The target is an acyl-CoA thioester hydrolase from Pseudonocardiaceae: MADPRAAHVHRVRVRPVDCDRQGIVHASRYAVFFEAAMVETLRSMLGSYKELEKHGIDFVMAETSIRYLSPARFDDLLRISVRVRTLGTTTLTMGFDGDVDGTPVVTGWNRYVSFGTPELRSTPIPADFRKVLERRPATSKTAPAPRTAPRSAPAPRS

The starting binder is a nanobody: QVQLQESGGGLVQAGGSLRLSCAASGRTSSLIVTGWFRQAPGTEREFVAAIGWLSGTTYYADSVKGRFTISIDKAKNTVYLQMNSLKPEDTAVYYCAALTSESLETHKTYWGQGTQVTVSS

The predicted pose of the binder on its target:
Amino acid sequence: MADPRAAHVHRVRVRPVDCDRQGIVHASRYAVFFEAAMVETLRSMLGSYKELEKHGIDFVMAETSIRYLSPARFDDLLRISVRVRTLGTTTLTMGFDGDVDGTPVVTGWNRYVSFGTPELRSTPIPADFRKVLERRPATSKTAPAPRTAPRSAPAPRS
Amino acid sequence: QVQLQESGGGLVQAGGSLRLSCAASGRTSSLIVTGWFRQAPGTEREFVAAIGWLSGTTYYADSVKGRFTISIDKAKNTVYLQMNSLKPEDTAVYYCAALTSESLETHKTYWGQGTQVTVSS
Repeated sequence: MADPRAAHVHRVRVRPVDCDRQGIVHASRYAVFFEAAMVETLRSMLGSYKELEKHGIDFVMAETSIRYLSPARFDDLLRISVRVRTLGTTTLTMGFDGDVDGTPVVTGWNRYVSFGTPELRSTPIPADFRKVLERRPATSKTAPAPRTAPRSAPAPRS
Repeated sequence: QVQLQESGGGLVQAGGSLRLSCAASGRTSSLIVTGWFRQAPGTEREFVAAIGWLSGTTYYADSVKGRFTISIDKAKNTVYLQMNSLKPEDTAVYYCAALTSESLETHKTYWGQGTQVTVSS
């Protein structure tokens, strides 16, 4: 069952390059998968990365947390459900829950800062971006077959 | 708190190269972005380059793009600015600056003391 709170579901076919010699996804690859999922989520919500450039900002990663629940293996289809977890004035925390056929594999979050270069400081998230990021998708027709997944625990302590 | 110390400034002929260093100490785990600004006499301080500590993403002012390269040595908590093809217009005091996790709520940028770069024709 698809998580109705997900802003985007990113799908990764696990390739040999993602795995150790036993065919199990190397822990470091999940960070790469989360970053790709975040990029695609922003593309789907904002249209293109050029929208960030037009506002003179980028989202720079300030913190990340990853918890490994069970292995994913070569040729698995890993589904990463992405959701906007929190929005501050200058910060955006994206949550990630990965599963293979409904079995939880990985969970985590990335905290990003809306960053402008003229004074090397955080800047408020533009109002039009904030409005889009605050929306919850009601239902997606492209969502994968439904599955039941455990709800995420409270945010991990750093 | 984070403390920033610049080094590597000096006098160099036009067309030459110089590498600046910005060593961070104190609460270095709080670093998010570190970068460089410069200020020539009678002008406003201008952005030069910056780099994200986690992602390694780099940012450059148009005036230095293609000539300057910013990089990080995480083990030494040090950010470098490699300046190539230097021009007299690059003459300035160069300042290291940082955005930290504390900066997110205070909007306060942390600054070093500056290092002089002089490019002679």

The site centres on two stretches of the target: a strand from D58 to T64, and the strands and loop from R111 to S122. Together they offer hydrophobic side chains, including V60, V113, F115 and L120, among charged ones. The nanobody initially meets them with I32 and V33 in CDR1, L54 and Y59 in CDR2, L99 and L104 in CDR3, and framework residues F37 and F47. Numbering is sequential along each chain, and mutations always refer to the binder. All structures, and all judgements of whether a change strengthens, weakens or maintains binding, are computed rather than measured.

The first candidate, I32L/L104A/T109Y, is predicted to bind far worse than the start. It reshapes the side chain resting on target V60 and A62, shortens the one against V113, and puts a large ring where threonine only grazes E119, L120 and R121. The mutant cannot be placed reliably on the target, and no single mutation can be blamed. The starting design remains the current lead.

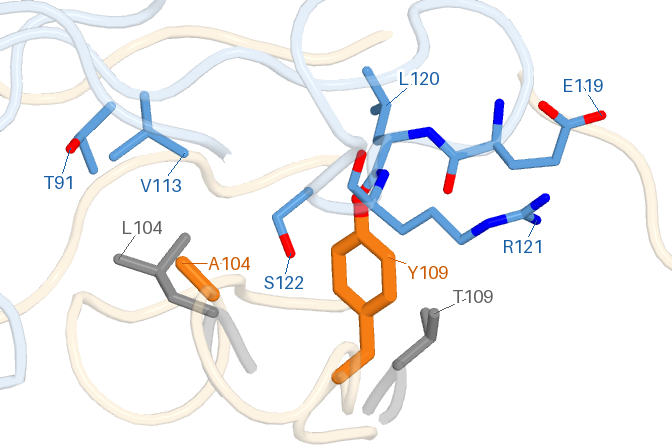
T109Y and L104A near target V113 and E119 to S122, with old side chains in gray, new ones in orange and target residues in blue. Each close-up shows one of several predicted models, with close polar atoms joined by dashes; the discussion ignores those that don't recur across predictions.

With T57S/Y59K/L104V, the modelled interaction gets stronger. Binder Y59 hydrogen-bonds to target D58 and lies against F115 and T117; lysine gives up F115 but forms a salt bridge with the acidic D58. Binder V104 keeps the contact with target V113 and adds a backbone hydrogen bond to S122, whose backbone also gains a bond from binder H107. The new serine makes no lasting contact. The added polar interactions plausibly explain the gain, although their contributions cannot be separated. All three mutations enter the current lead.

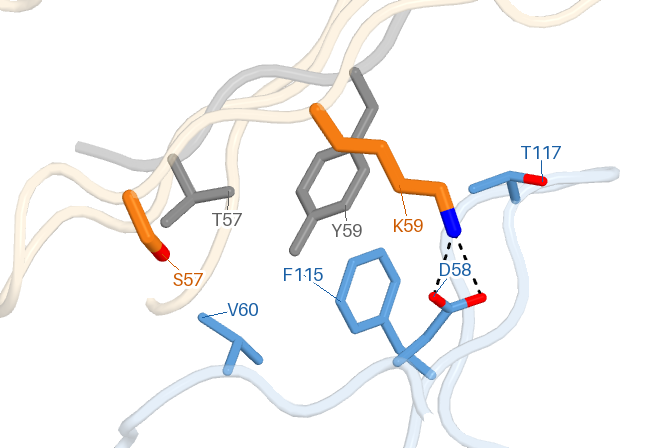
Y59K and T57S with target D58, V60, F115 and T117.

I32H/V33I/L54I brings a large predicted loss. In the current lead, these three residues cover target V60 to T64, and binder V33 also reaches target L120. A polar histidine may be a poor partner for target V60 and A62, but there is no dependable model of the complex to confirm this.

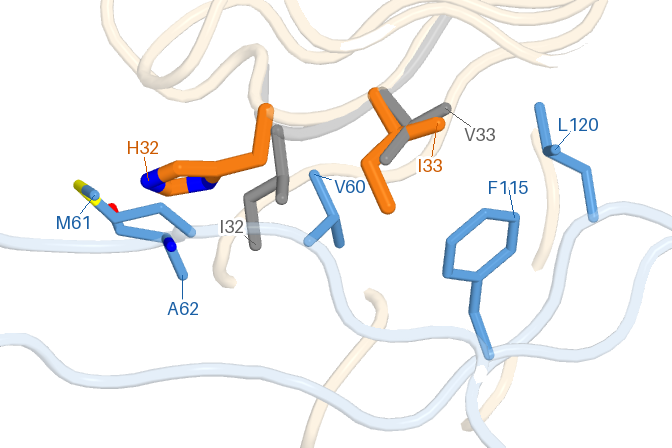
I32H and V33I laid onto the earlier pose, beside target V60, A62, F115 and L120.

The candidate V33I/G35P/L54N is predicted to bind much worse. A polar amide replaces the leucine lying against target M61, E63 and T64, while proline constrains the backbone where glycine sits just within reach of target L120. Either could be disruptive, but no convincing bound arrangement emerges to show how.

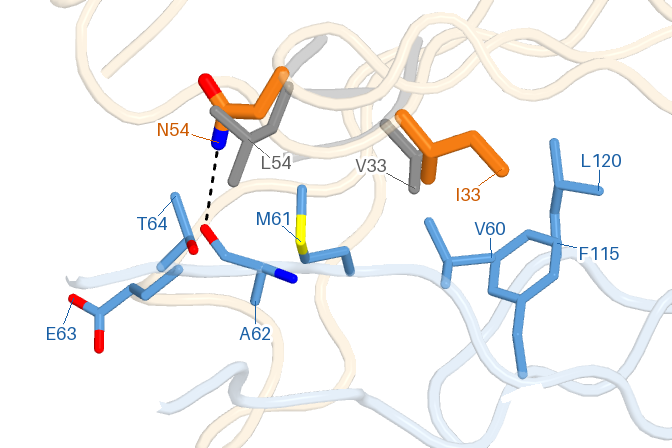
L54N and V33I with target V60 to T64, F115 and L120.

For L54G/A98V/K108R, the modelled interaction gets far weaker. Without its side chain, binder position 54 loses target E63 and T64 and only brushes M61. Binder F37 also loses its contact with target T117. Positions 98 and 108 of the binder have little contact before or after, so the missing leucine is the likeliest cause.

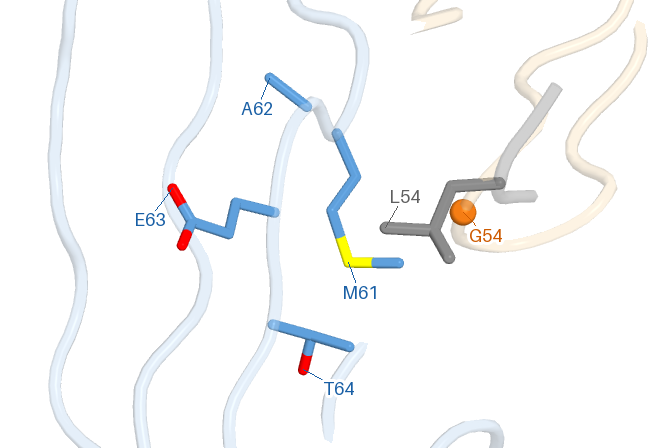
L54G beside target M61, A62, E63 and T64.

G35E/S103I/K108H gives a large predicted loss. The original residues only skim target L120, S122 and R121, respectively, and the mutant has no reliable placement, so contacts do not explain the result. One possibility is that a charged glutamate fits poorly into the space around binder G35.

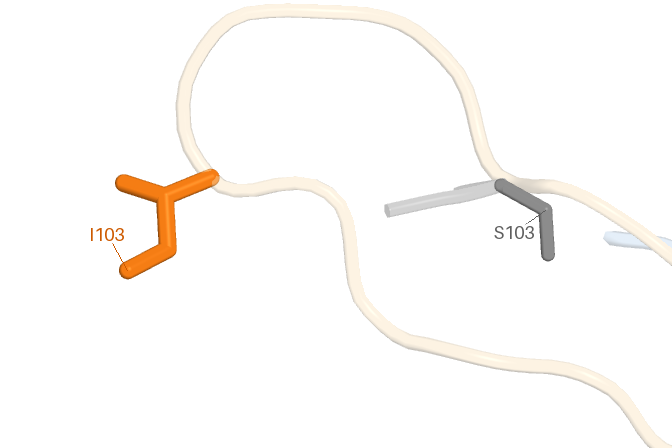
S103I laid onto the earlier pose, with no target residue near enough to be drawn.

The combination V33I/K59Y/H107F is predicted to bind better. Binder I33 retains target V60 and L120 and extends to F115. Phenylalanine at 107 trades histidine's hydrogen bonds to target S122, and its contact with R121, for packing against T91, V113 and S122. The restored tyrosine loses the salt bridge but rests on target D58 and F115 and hydrogen-bonds to the backbone of target F59. Meanwhile, binder V104 shifts from target V113 and S122 to R111. Broader hydrophobic packing may outweigh the lost polar bonds, though this does not show that tyrosine itself is preferable to lysine. The candidate becomes the current lead.

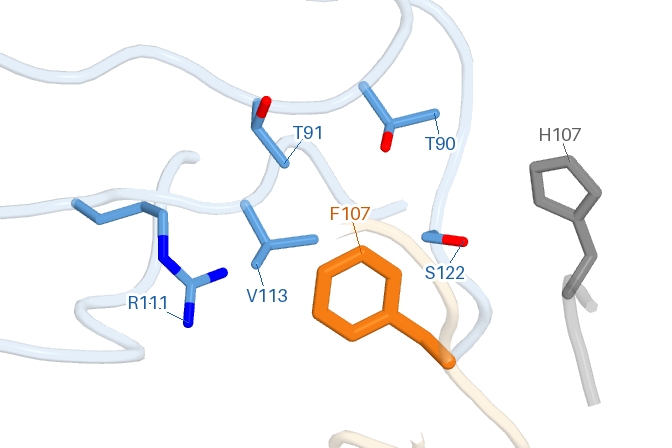
H107F with target T91, R111, V113 and S122, the old binder laid onto the new pose.

Y59R, made alone, yields a predicted gain. Arginine keeps both the hydrogen bond to the backbone of target F59 and the contact with F115, and it recovers the salt bridge to D58. Its long side chain, tipped with a positive group rich in hydrogen-bond donors, appears to combine what lysine and tyrosine offer separately. Although binder F37 loses touch with target E119, the net benefit belongs to this one mutation, which is carried forward.

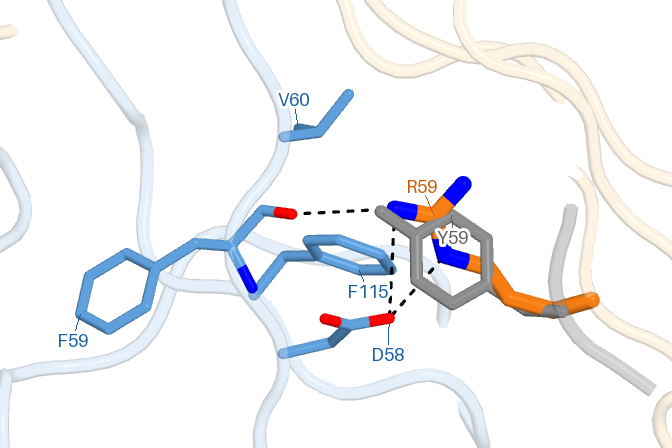
Y59R with target D58, F59, V60 and F115.

With G35M/L99P/F107Y, the modelled interaction gets much weaker. Methionine adds bulk near target L120, proline replaces the leucine lying against R121, and tyrosine adds a hydroxyl to the ring that meets T91, V113 and S122. Crowding or a distorted CDR3 could be responsible, but the complex is too uncertain to say.

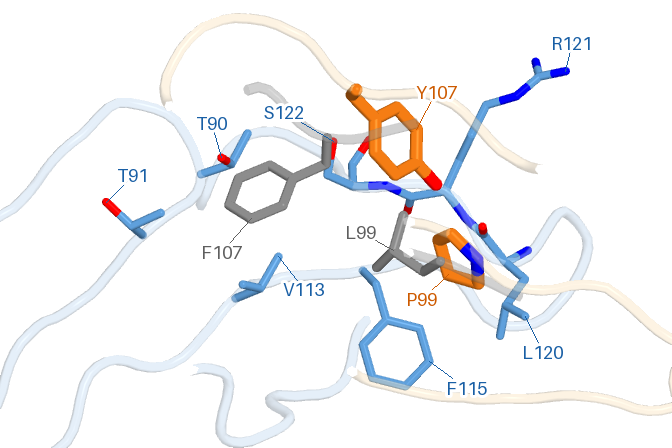
F107Y and L99P laid onto the earlier pose, near target T91, V113, R121 and S122.

The single mutant T109P is predicted to bind far worse. In the current lead, binder T109 both rests against target L120 and hydrogen-bonds to its backbone. Proline keeps the packing but, having neither a hydroxyl nor a backbone NH, loses the bond. Binder F107 also leaves target T91 and V113, and new CDR3 contacts, including backbone bonds to target R121 and S122, apparently do not compensate.

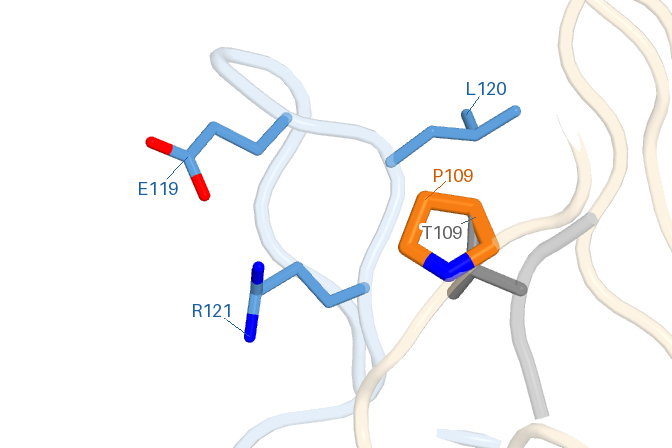
T109P beside target E119, L120 and R121.

V104A leaves predicted binding about the same. Valine lies against target R111 and makes a backbone hydrogen bond to it, whereas alanine has only glancing contact with R111 and T91. Those valine contacts therefore seem to contribute little: a visible interaction need not be an important one. The current lead keeps V104.

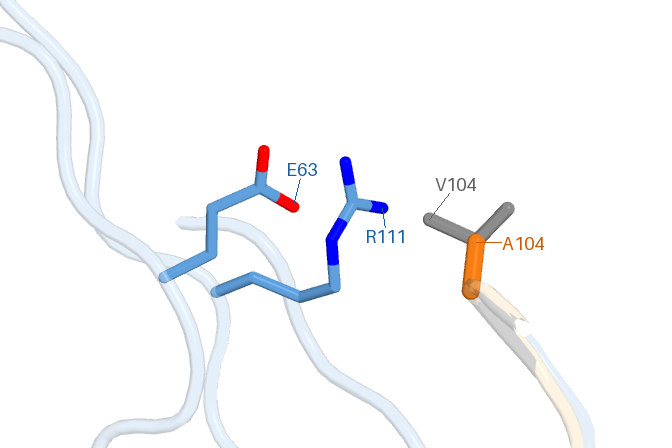
V104A with target E63 and R111.

R59E/F107S/T109V produces a large predicted loss. Glutamate puts a negative charge where arginine pairs with target D58, serine removes the ring from T91 and V113, and valine keeps threonine's shape near L120 but lacks its hydroxyl. Each is a plausible liability, though none is isolated and no trustworthy bound structure is obtained.

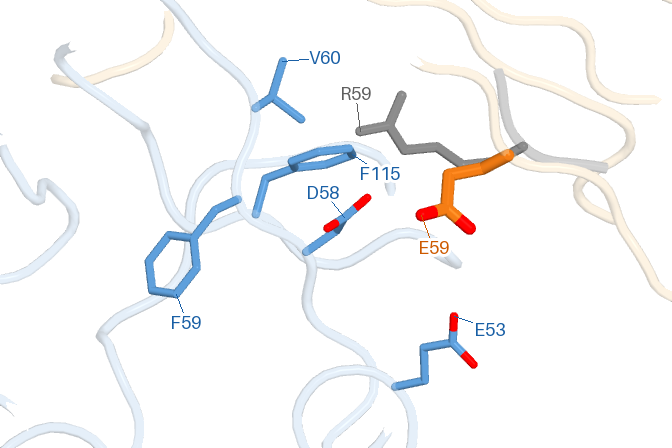
R59E with target E53, D58, F59, V60 and F115.

The candidate S55Y/R59L/F107E is predicted to bind much worse. Leucine cannot form the salt bridge to target D58, and glutamate brings a charge to the position facing hydrophobic V113. Tyrosine enlarges a residue that scarcely reaches target E35. With the mutant's placement unresolved, the changes at binder 59 and 107 are only likely causes.

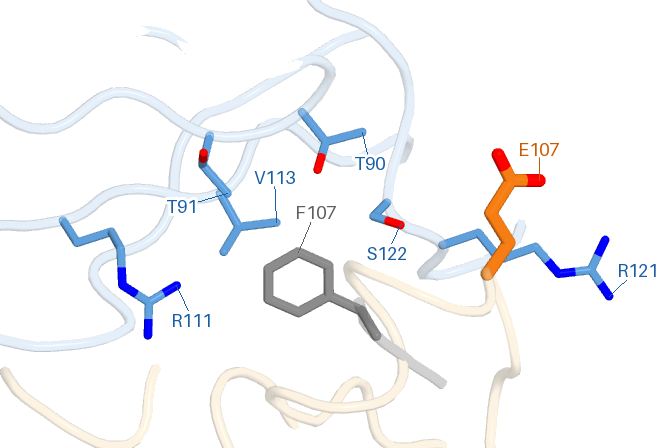
F107E laid onto the earlier pose, near target T91, R111, V113 and S122.

With T109L alone, the modelled interaction gets far weaker. Leucine still lies against target L120, but the hydrogen bond to its backbone disappears. Proline and leucine are very different residues that share this defect, which suggests that threonine's bond matters and that hydrophobic contact cannot replace it.

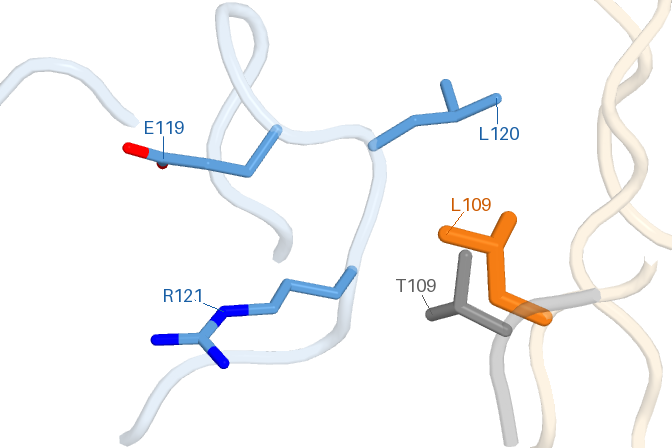
T109L beside target E119, L120 and R121.

I33M/T34P/L54I leaves the modelled interaction essentially unchanged. Methionine reaches the same target residues as the isoleucine it replaces, V60, F115 and L120, and proline stays at the margin of L120. Binder I54 keeps target M61 and exchanges E63 and T64 for A62, while binder F37 regains target E119. Similar hydrophobic side chains seem acceptable at binder 33 and 54, at least together, but the mutations are not adopted.

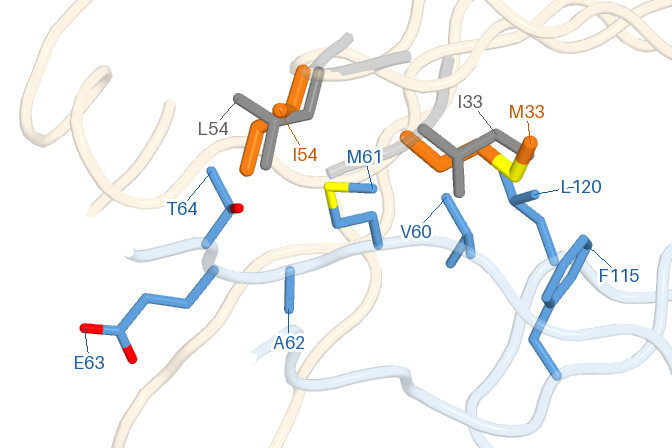
L54I and I33M with target V60 to T64, F115 and L120.

The best design is therefore the one reached with Y59R. It carries V33I/T57S/Y59R/L104V/H107F relative to the start, is predicted to bind far better, and has a confidently modelled interface.

Its sequence is: QVQLQESGGGLVQAGGSLRLSCAASGRTSSLIITGWFRQAPGTEREFVAAIGWLSGSTRYADSVKGRFTISIDKAKNTVYLQMNSLKPEDTAVYYCAALTSESVETFKTYWGQGTQVTVSS

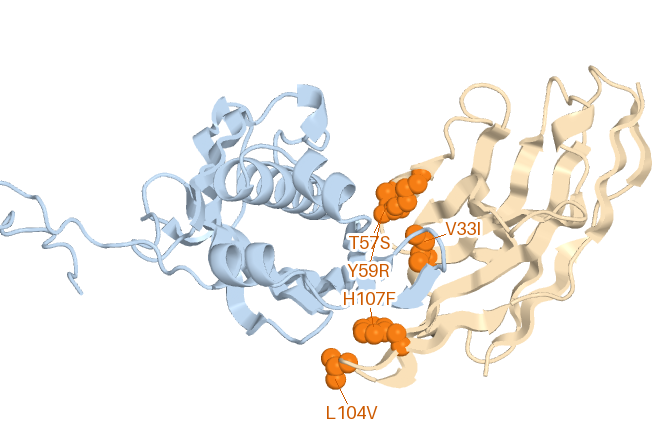
The whole final complex, with the target in pale blue, the binder in pale orange and side chains that differ from the start as orange spheres.

For this target, the predictions favor broad hydrophobic contact secured by polar anchors. The clearest evidence supports arginine at binder 59, pairing with target D58 while engaging F115 and the F59 backbone, and threonine at binder 109, bonded to the backbone of target L120. Evidence from combined mutations favors nonpolar side chains at binder 32, 33 and 54 along the target strand from V60 to T64, and phenylalanine at binder 107 against target T91 and V113. Binder F37 and L99 complete the packing around target P118, L120 and R121, while binder 104 accepts either valine or alanine.

The predictions argue against proline or leucine at binder 109. Less certainly, because these changes never appear alone, they also disfavor replacing the binder's I32, G35 or L99, putting glycine or asparagine at 54, placing glutamate or leucine at 59, and making 107 more polar.